Stepwise computational redesign of a minibinder against an anti-sigma factor antagonist from Lentzea

An arginine beside a patch of valines gives this binding site its character: one positive charge at the edge of a largely hydrophobic surface. The site belongs to an anti-sigma factor antagonist from Lentzea, and the binder is a 64-residue minibinder. Structures and the direction of every binding change are computed here, and no measurement confirms them.

Target sequence: MRMSEHVPDVPDSVTATEVDGVPVVRVTGEVDEHTVEPIRSALTAQFDRHSPAIVLDLCATTFFGSTGLSVLVESQQRAENQDVVFAVVAPQRAVLRPMAVTGVDRVVHVHQTLPDALAAVRIQLVS
Starting binder sequence: MFYRRRRRERRRSARYRRIARELAQIVKEKIEELLGDGTIDEDDRRLVETLKEFLKILKKLRNR

Co-folded model of the target and the binder:
């Protein structure tokens, strides 16, 4: 039995890539006050480059707390201010339930899959 | 022009504050519903804590 031991940090990651010319910020693991700043930084980097669209992919996110909800609302506001199309991918209850009970799912556009989000983004960009 | 840009920004800021107010009302009602049921499981307890934290954020966004 371990008596006293440093518990390793849960592996979390934020990556930014492009899929079909659209920036995609992908989050793996928990989104809470301890993990949110790399996410905020990655999104800010895309907004600072004035990308015409940004997708936040949360499909591998395992927990989504109040700071995650705050990032969604903040990001949507910034997107509107910069005329950027912002979309979210989240098929799982861990993200969808907090969004639904707070009404945040009425503020941001959430999609079940990355292909769905990309298709919606492309349609909005040509309008 | 500067005036056209400022008017657009003010309208978007007003819309954003209205959204924050509407979300805050939704969150308050959900907290009351969960706590008023009289039976709350661990998942609902964790959700209530998330909602309370988010409500604090929304109140800051709502107030100017």
């Amino acid at each position: 039995m371990r008596m006293s031991e440093h518990v390793p940090d849960v592996p979390d990651s934020v990556t930014a890539t492009e899929v079909d010319g659209v920036p995609v910020v992908r989050v793996t693991g928990e989104v809470d006050e301890h993990t949110v700043e790399p996410i905020r930084s990655a999104l800010t980097a895309q907004f600072d480059r004035h990308s015409p669209a940004i997708v936040l992919d949360l499909c591998a996110t395992t927990f989504f707390g109040s700071t995650g909800l705050s990032v969604l609302v903040e990001s949507q506001q910034r997107a509107e201010n910069q005329d950027v199309v912002f979309a979210v991918v989240a098929p799982q209850r861990a993200v969808l339930r907090p969004m639904a009970v707070t009404g945040v799912d009425r503020v941001v556009h959430v999609h079940q899959t990355l292909p769905d989000a990309l298709a919606a983004v492309r349609i909005q960009l040509v309008s | 022009m500067f005036y056209r840009r400022r008017r657009r920004e003010r309208r978007r800021s007003a819309r954003y504050r209205r959204i924050a107010r509407e979300l805050a009302q939704i969150v308050k009602e959900k907290i009351e519903e969960l706590l008023g049921d009289g039976t709350i499981d661990e998942d609902d307890r964790r959700l209530v804590e998330t909602l309370k934290e988010f409500l604090k954020i929304l109140k800051k966004l709502r107030n100017r």

The arginine is the target's R97, and the valines include V101, V104 and V107. Nearby lie the target's F63–S66 loop and a helix running from S66 to N81. Two binder helices cover this surface. On helix 1, R12 and R15 pair with acidic residues, Y16 rests on Q77, L23 sits against G103 and V107, and K30 lies along V101. On helix 2, D44 forms a salt bridge with R97, L47 covers V101, T50 meets G65, E53 hydrogen-bonds to S66, F54 touches L69, T102 and V104, and I57 rests on S66 and S70. In each round, mutations are made to the template, the best design so far.

Round 1 combines R12→K, E53→H and F54→W, and the calculation strongly disfavors the set. In the template, R12 hydrogen-bonds to the backbone of the target's E80 and pairs with D83, while E53 and F54 hold S66 and the L69/T102/V104 patch. The model places none of the three new side chains dependably. Tryptophan's extra bulk may be hard to fit at 54, but the mutations are not separated. The template stands.

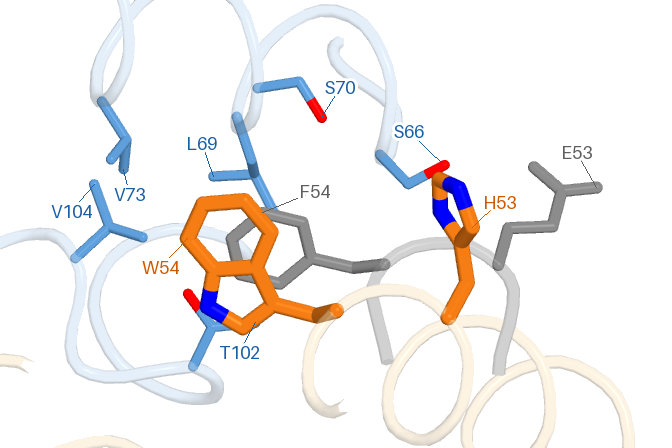
Close-up of F54→W and E53→H near target residues S66, L69, S70, V73, T102 and V104, with the old side chains gray, the new ones orange and the target blue. Each close-up shows one of several predicted models, with close polar atoms joined by dashes; some don't hold up in repeat predictions, and the text doesn't count them.

Round 2 tests D43→Q alone, and predicted binding is essentially unchanged. Both the aspartate and the glutamine only graze the target's R97. Losing a negative charge here seems to matter little, presumably because the contact is so slight. The mutation is not carried forward.

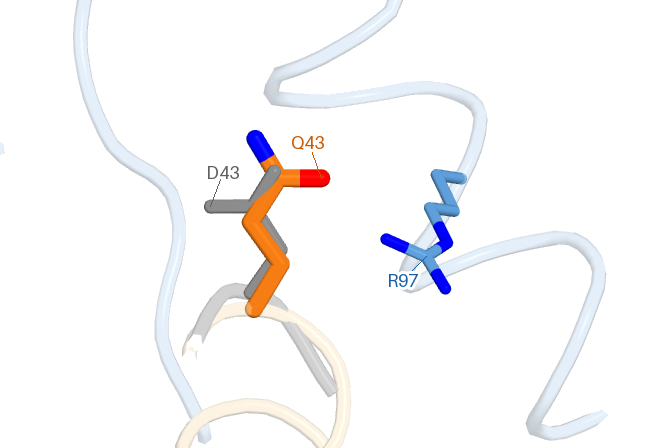
Close-up of D43→Q beside target residue R97.

Round 3 pairs M1→S with Y16→L, for a large predicted gain. Residue 1 has no steady contact with the target before or after, so Y16→L is the likelier source, though it is not tested alone. Tyrosine and leucine both rest on the target's Q77, so the contacts do not explain the gain; the smaller, fully hydrophobic side chain may simply fit better. Both mutations enter the template.

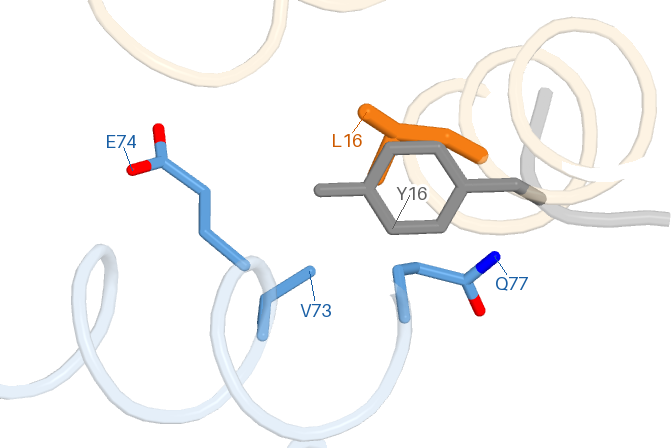
Close-up of Y16→L with target residues V73, E74 and Q77.

Round 4 brings E53→T and R64→H, and the pair is disfavored by the calculation. E53 now only skims the target's S66, whereas T53 sits more fully against it; residue 64 has no steady contact in either form. The contacts alone would not forecast this loss, and its cause stays open. The template is kept.

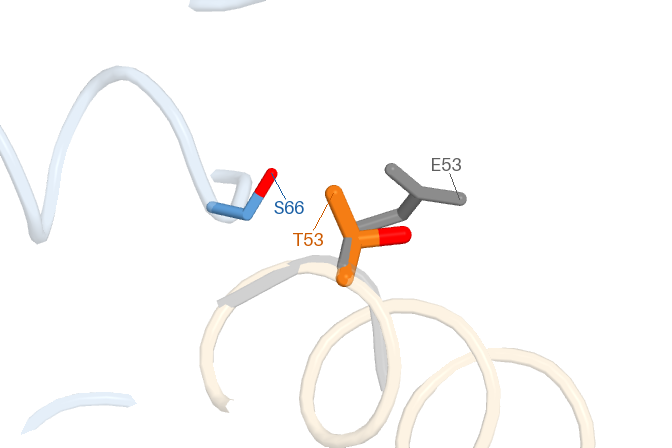
Close-up of E53→T at target residue S66.

Round 5 makes a single change, L47→E, and a large loss is predicted. L47 lies against the target's R97 and V101, but the model finds no reliable position for E47. A negative charge might be expected to suit R97, yet the likely cost of placing it against hydrophobic V101 appears greater. L47 remains.

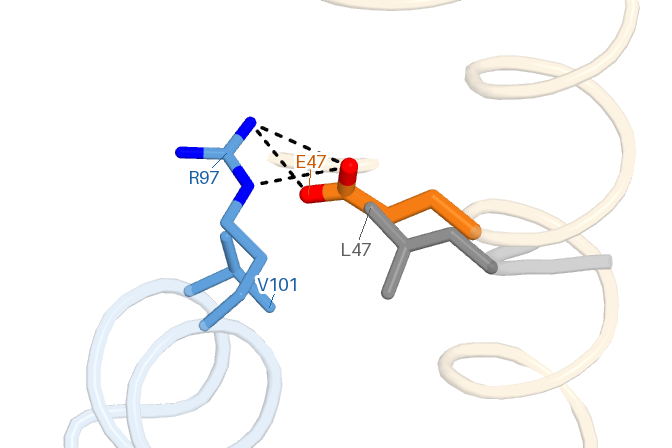
Close-up of L47→E with target residues R97 and V101.

Round 6 joins L23→K, D44→Y and R64→A, which together are strongly disfavored. K23 loses its neighbor G103 and just brushes the target's R106 and V107. Y44 gives up the salt bridge to R97 and settles on S66, L69 and T102, while residue 64 still touches nothing steadily. The whole binder also adopts a different pose, so the loss cannot be assigned to one mutation. Nothing is carried forward.

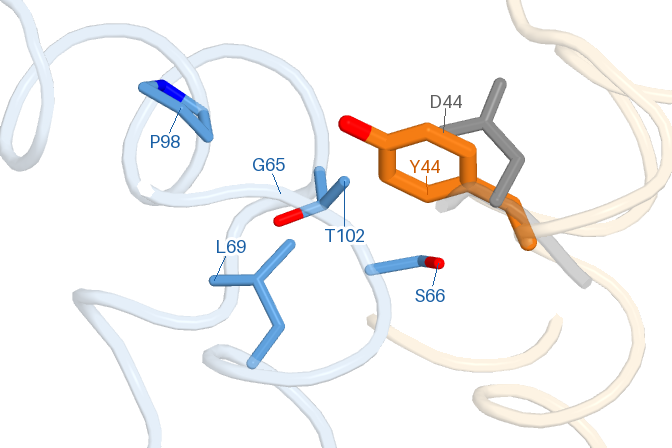
Close-up of D44→Y, with the old binder laid onto the new pose, near target residues G65, S66, L69, P98 and T102.

Round 7 couples D43→N with T50→I, and the predicted loss is large. N43 grazes R97 just as D43 does. At position 50, threonine touches the target's G65 and S66, while isoleucine touches F63 and G65. Contact with F63 looks chemically reasonable for a hydrophobic side chain, so the contacts offer no clear reason for the result. The template is unchanged.

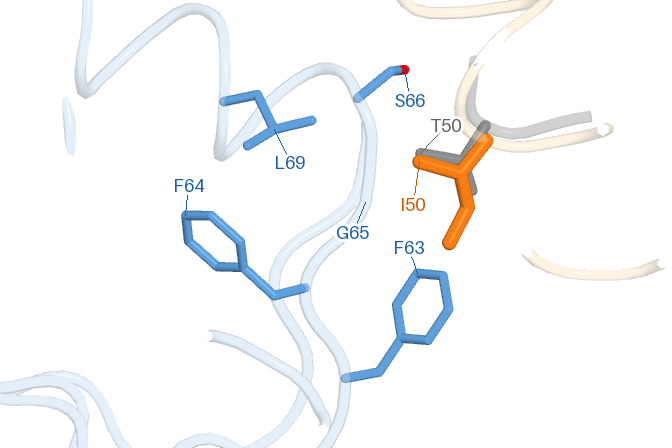
Close-up of T50→I with target residues F63, F64, G65, S66 and L69.

Round 8 introduces L23→F and F54→Y, and the calculation comes out heavily against them. L23 rests on the target's G103 and V107; F54 covers S66, L69, S70, T102 and V104. Neither replacement settles into a trustworthy position. Tyrosine adds a polar hydroxyl to a side chain with largely hydrophobic surroundings, which may contribute, but L23→F could equally be responsible. Both original residues stay.

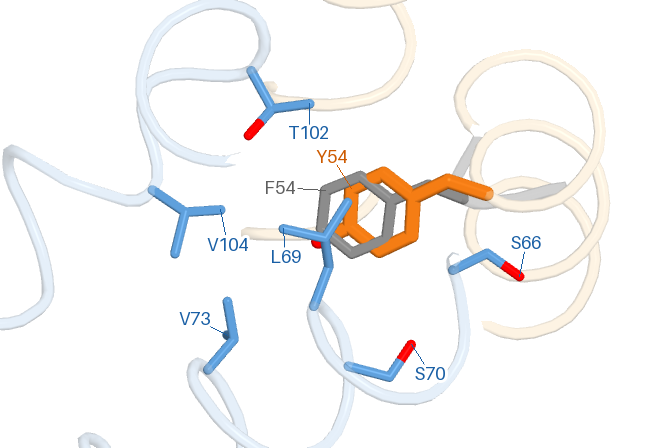
Close-up of F54→Y with target residues S66, L69, S70, V73, T102 and V104.

Round 9 changes three hydrophobic residues at once, L16→E, L23→H and F54→S, with a large predicted loss. The template's contacts with Q77, with G103 and V107, and with the patch around L69 and V104 all lack a dependable replacement. Swapping so much hydrophobic surface for polar or charged groups plausibly weakens the interface, though the share of each mutation is unknown. The template holds.

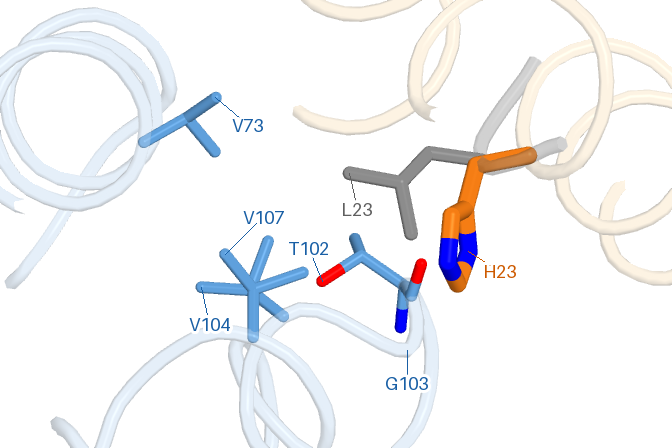
Close-up of L23→H, laid onto the earlier design's pose, near target residues V73, T102, G103, V104 and V107.

Round 10 sets K30→M beside L47→Y, and the pair is strongly disfavored. K30 lies along the target's V101, and L47 touches both V101 and R97; the model gives neither new side chain a firm place. Tyrosine is bulkier and more polar than leucine, a possible difficulty at 47, but the two changes are not separated. Neither is kept.

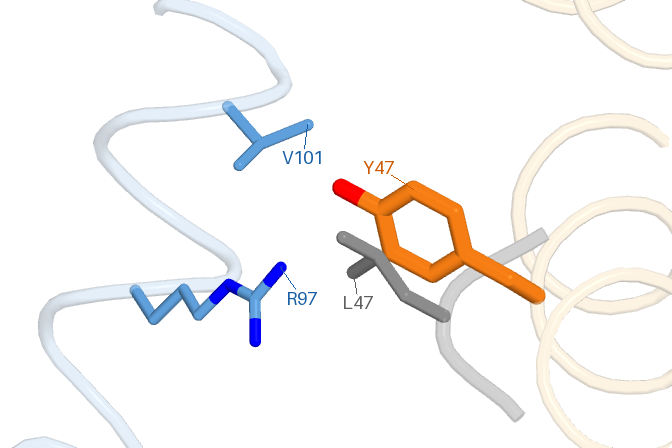
Close-up of L47→Y with target residues R97 and V101.

Round 11 tries K30→A on its own, and it is favored by the calculation, a clear predicted gain. The lysine rests on the target's V101, while the alanine hardly reaches it. Less contact yet a better result suggests that a long, charged side chain is a poor partner for this hydrophobic valine. K30→A joins the template.

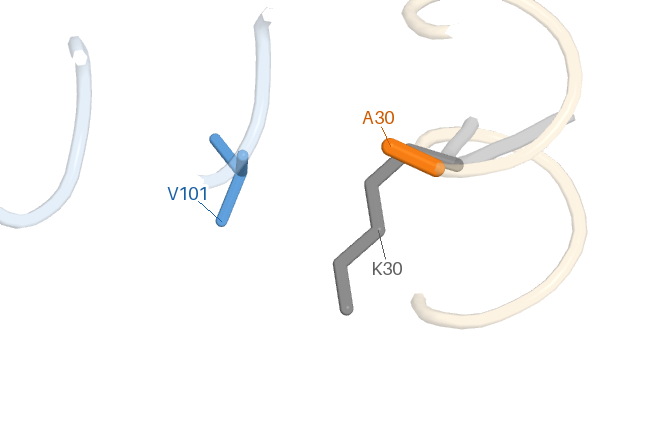
Close-up of K30→A at target residue V101.

Round 12 consists of F2→L, and the calculation sees no real difference. Neither side chain has steady contact with the target, which fits the flat result. F2 stays in the template.

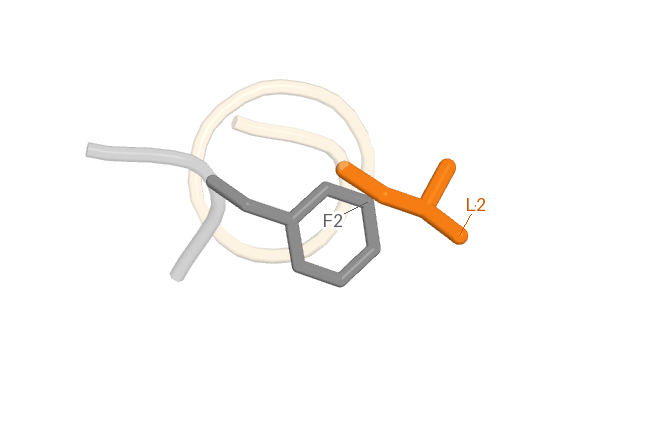
Close-up of F2→L, with no target residue near enough to be drawn.

Round 13 unites L23→A and I57→L, and a large loss is predicted. The template's L23 sits on G103 and V107, and I57 on S66 and S70; both replacements lack a confident placement. Alanine is probably too short to fill leucine's space, but I57→L may also play a part. The template is retained.

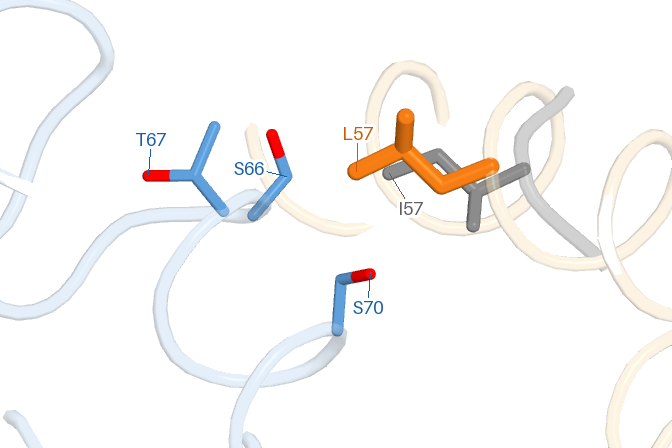
Close-up of I57→L with target residues S66, T67 and S70.

Round 14 gathers L23→R, I26→S and T50→I, a set the calculation strongly disfavors. R23 gains a side-chain hydrogen bond to the backbone of T102 and still touches G103, but loses V107. S26 keeps only glancing contact with V101 and T102, I50 meets G65 alone, and R12 no longer rests on N81. The new hydrogen bond apparently does not repay the lost hydrophobic contact. The template is kept.

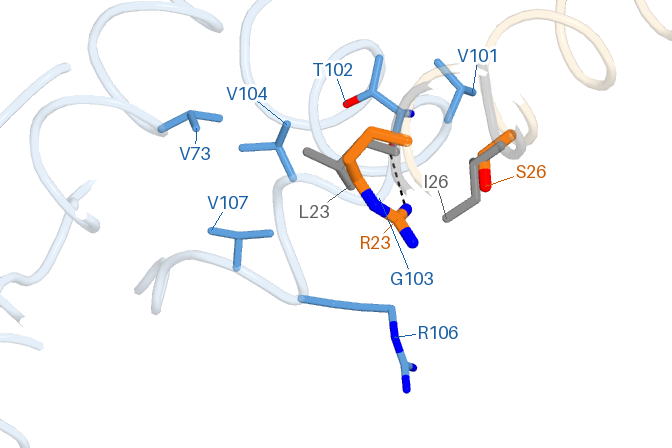
Close-up of L23→R and I26→S with target residues V73, V101, T102, G103, V104, R106 and V107.

Round 15 assembles R12→E, L47→I and E53→R, and the prediction is a large loss. E12 still rests on N81 but lacks R12's hydrogen bonds to that residue's side chain and backbone. I47 keeps P98 and V101 while losing R97, and R53 trades its hydrogen bond with S66 for a salt bridge with the target's E33. Several contacts shift together, so no one change can be blamed. All three are dropped.

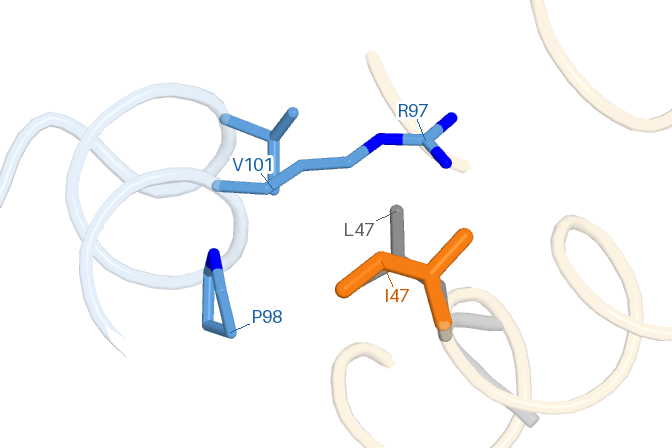
Close-up of L47→I with target residues R97, P98 and V101.

Round 16 combines R12→E, T50→I and I57→Y, for a clear predicted gain. The backbone of E12 hydrogen-bonds to Q77, and its side chain stays near N81. I50 touches F63, G65 and S66; Y57 rests on S70 and hydrogen-bonds to E74. Elsewhere, R15 gains a hydrogen bond to N81 and F54 reaches V73. Broader contact, both polar and hydrophobic, plausibly underlies the gain, but it belongs to the set. All three enter the template.

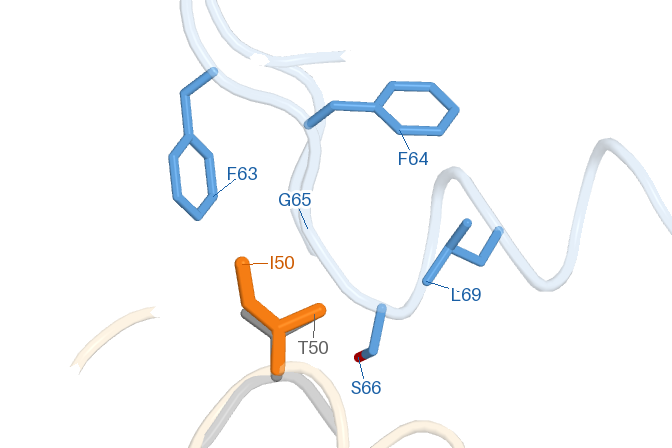
Close-up of T50→I with target residues F63, F64, G65, S66 and L69.

Round 17 examines R4→N, which leaves predicted binding much as it was. Neither residue makes steady contact with the target, in keeping with that result. R4 is retained.

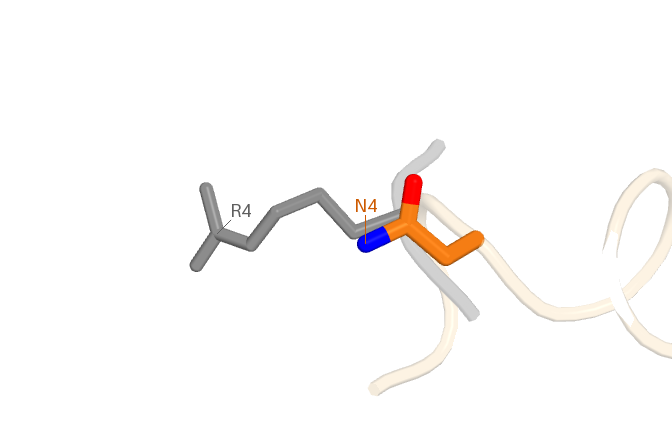
Close-up of R4→N, with no target residue near enough to be drawn.

The best design is therefore the template from round 16, carrying M1→S, R12→E, Y16→L, K30→A, T50→I and I57→Y. Compared with the starting binder, it shows a large predicted gain, with a confidently modelled interface.

Final binder sequence: SFYRRRRRERRESARLRRIARELAQIVKEAIEELLGDGTIDEDDRRLVEILKEFLKYLKKLRNR

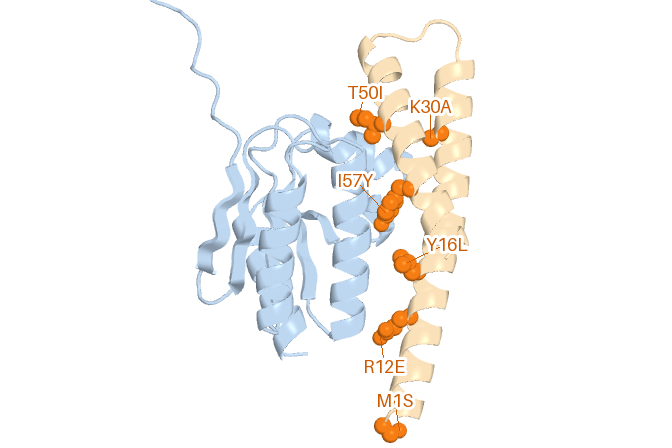
The whole final complex, with the target pale blue, the binder pale orange and the side chains that differ from the start shown as orange spheres.

For this target, the predictions favor a hydrophobic core flanked by selected polar contacts. L47 belongs against P98 and V101: glutamate alone brings a large predicted loss there, and tyrosine and isoleucine appear only in losing sets. L23, facing G103 and V107, and F54, facing L69, V73, T102 and V104, also look best kept; every replacement tried loses, though always in company. Leucine at 16 suits the Q77 surface, and a small residue at 30 suits V101 better than lysine does. At the edges, D44 pairs with R97, R15 with E80, and Y57 reaches E74. I50 can cover F63, but T50→I appears in both losing and winning sets, so its value depends on context or partners. R12→E likewise has mixed results. E53 is safer left alone, since each set that replaces it loses, for reasons the contacts do not settle. Above all, the predictions advise against putting charge on the V101 surface, and they suggest little return from changing residues that hardly touch the target, such as 2, 4 and 43.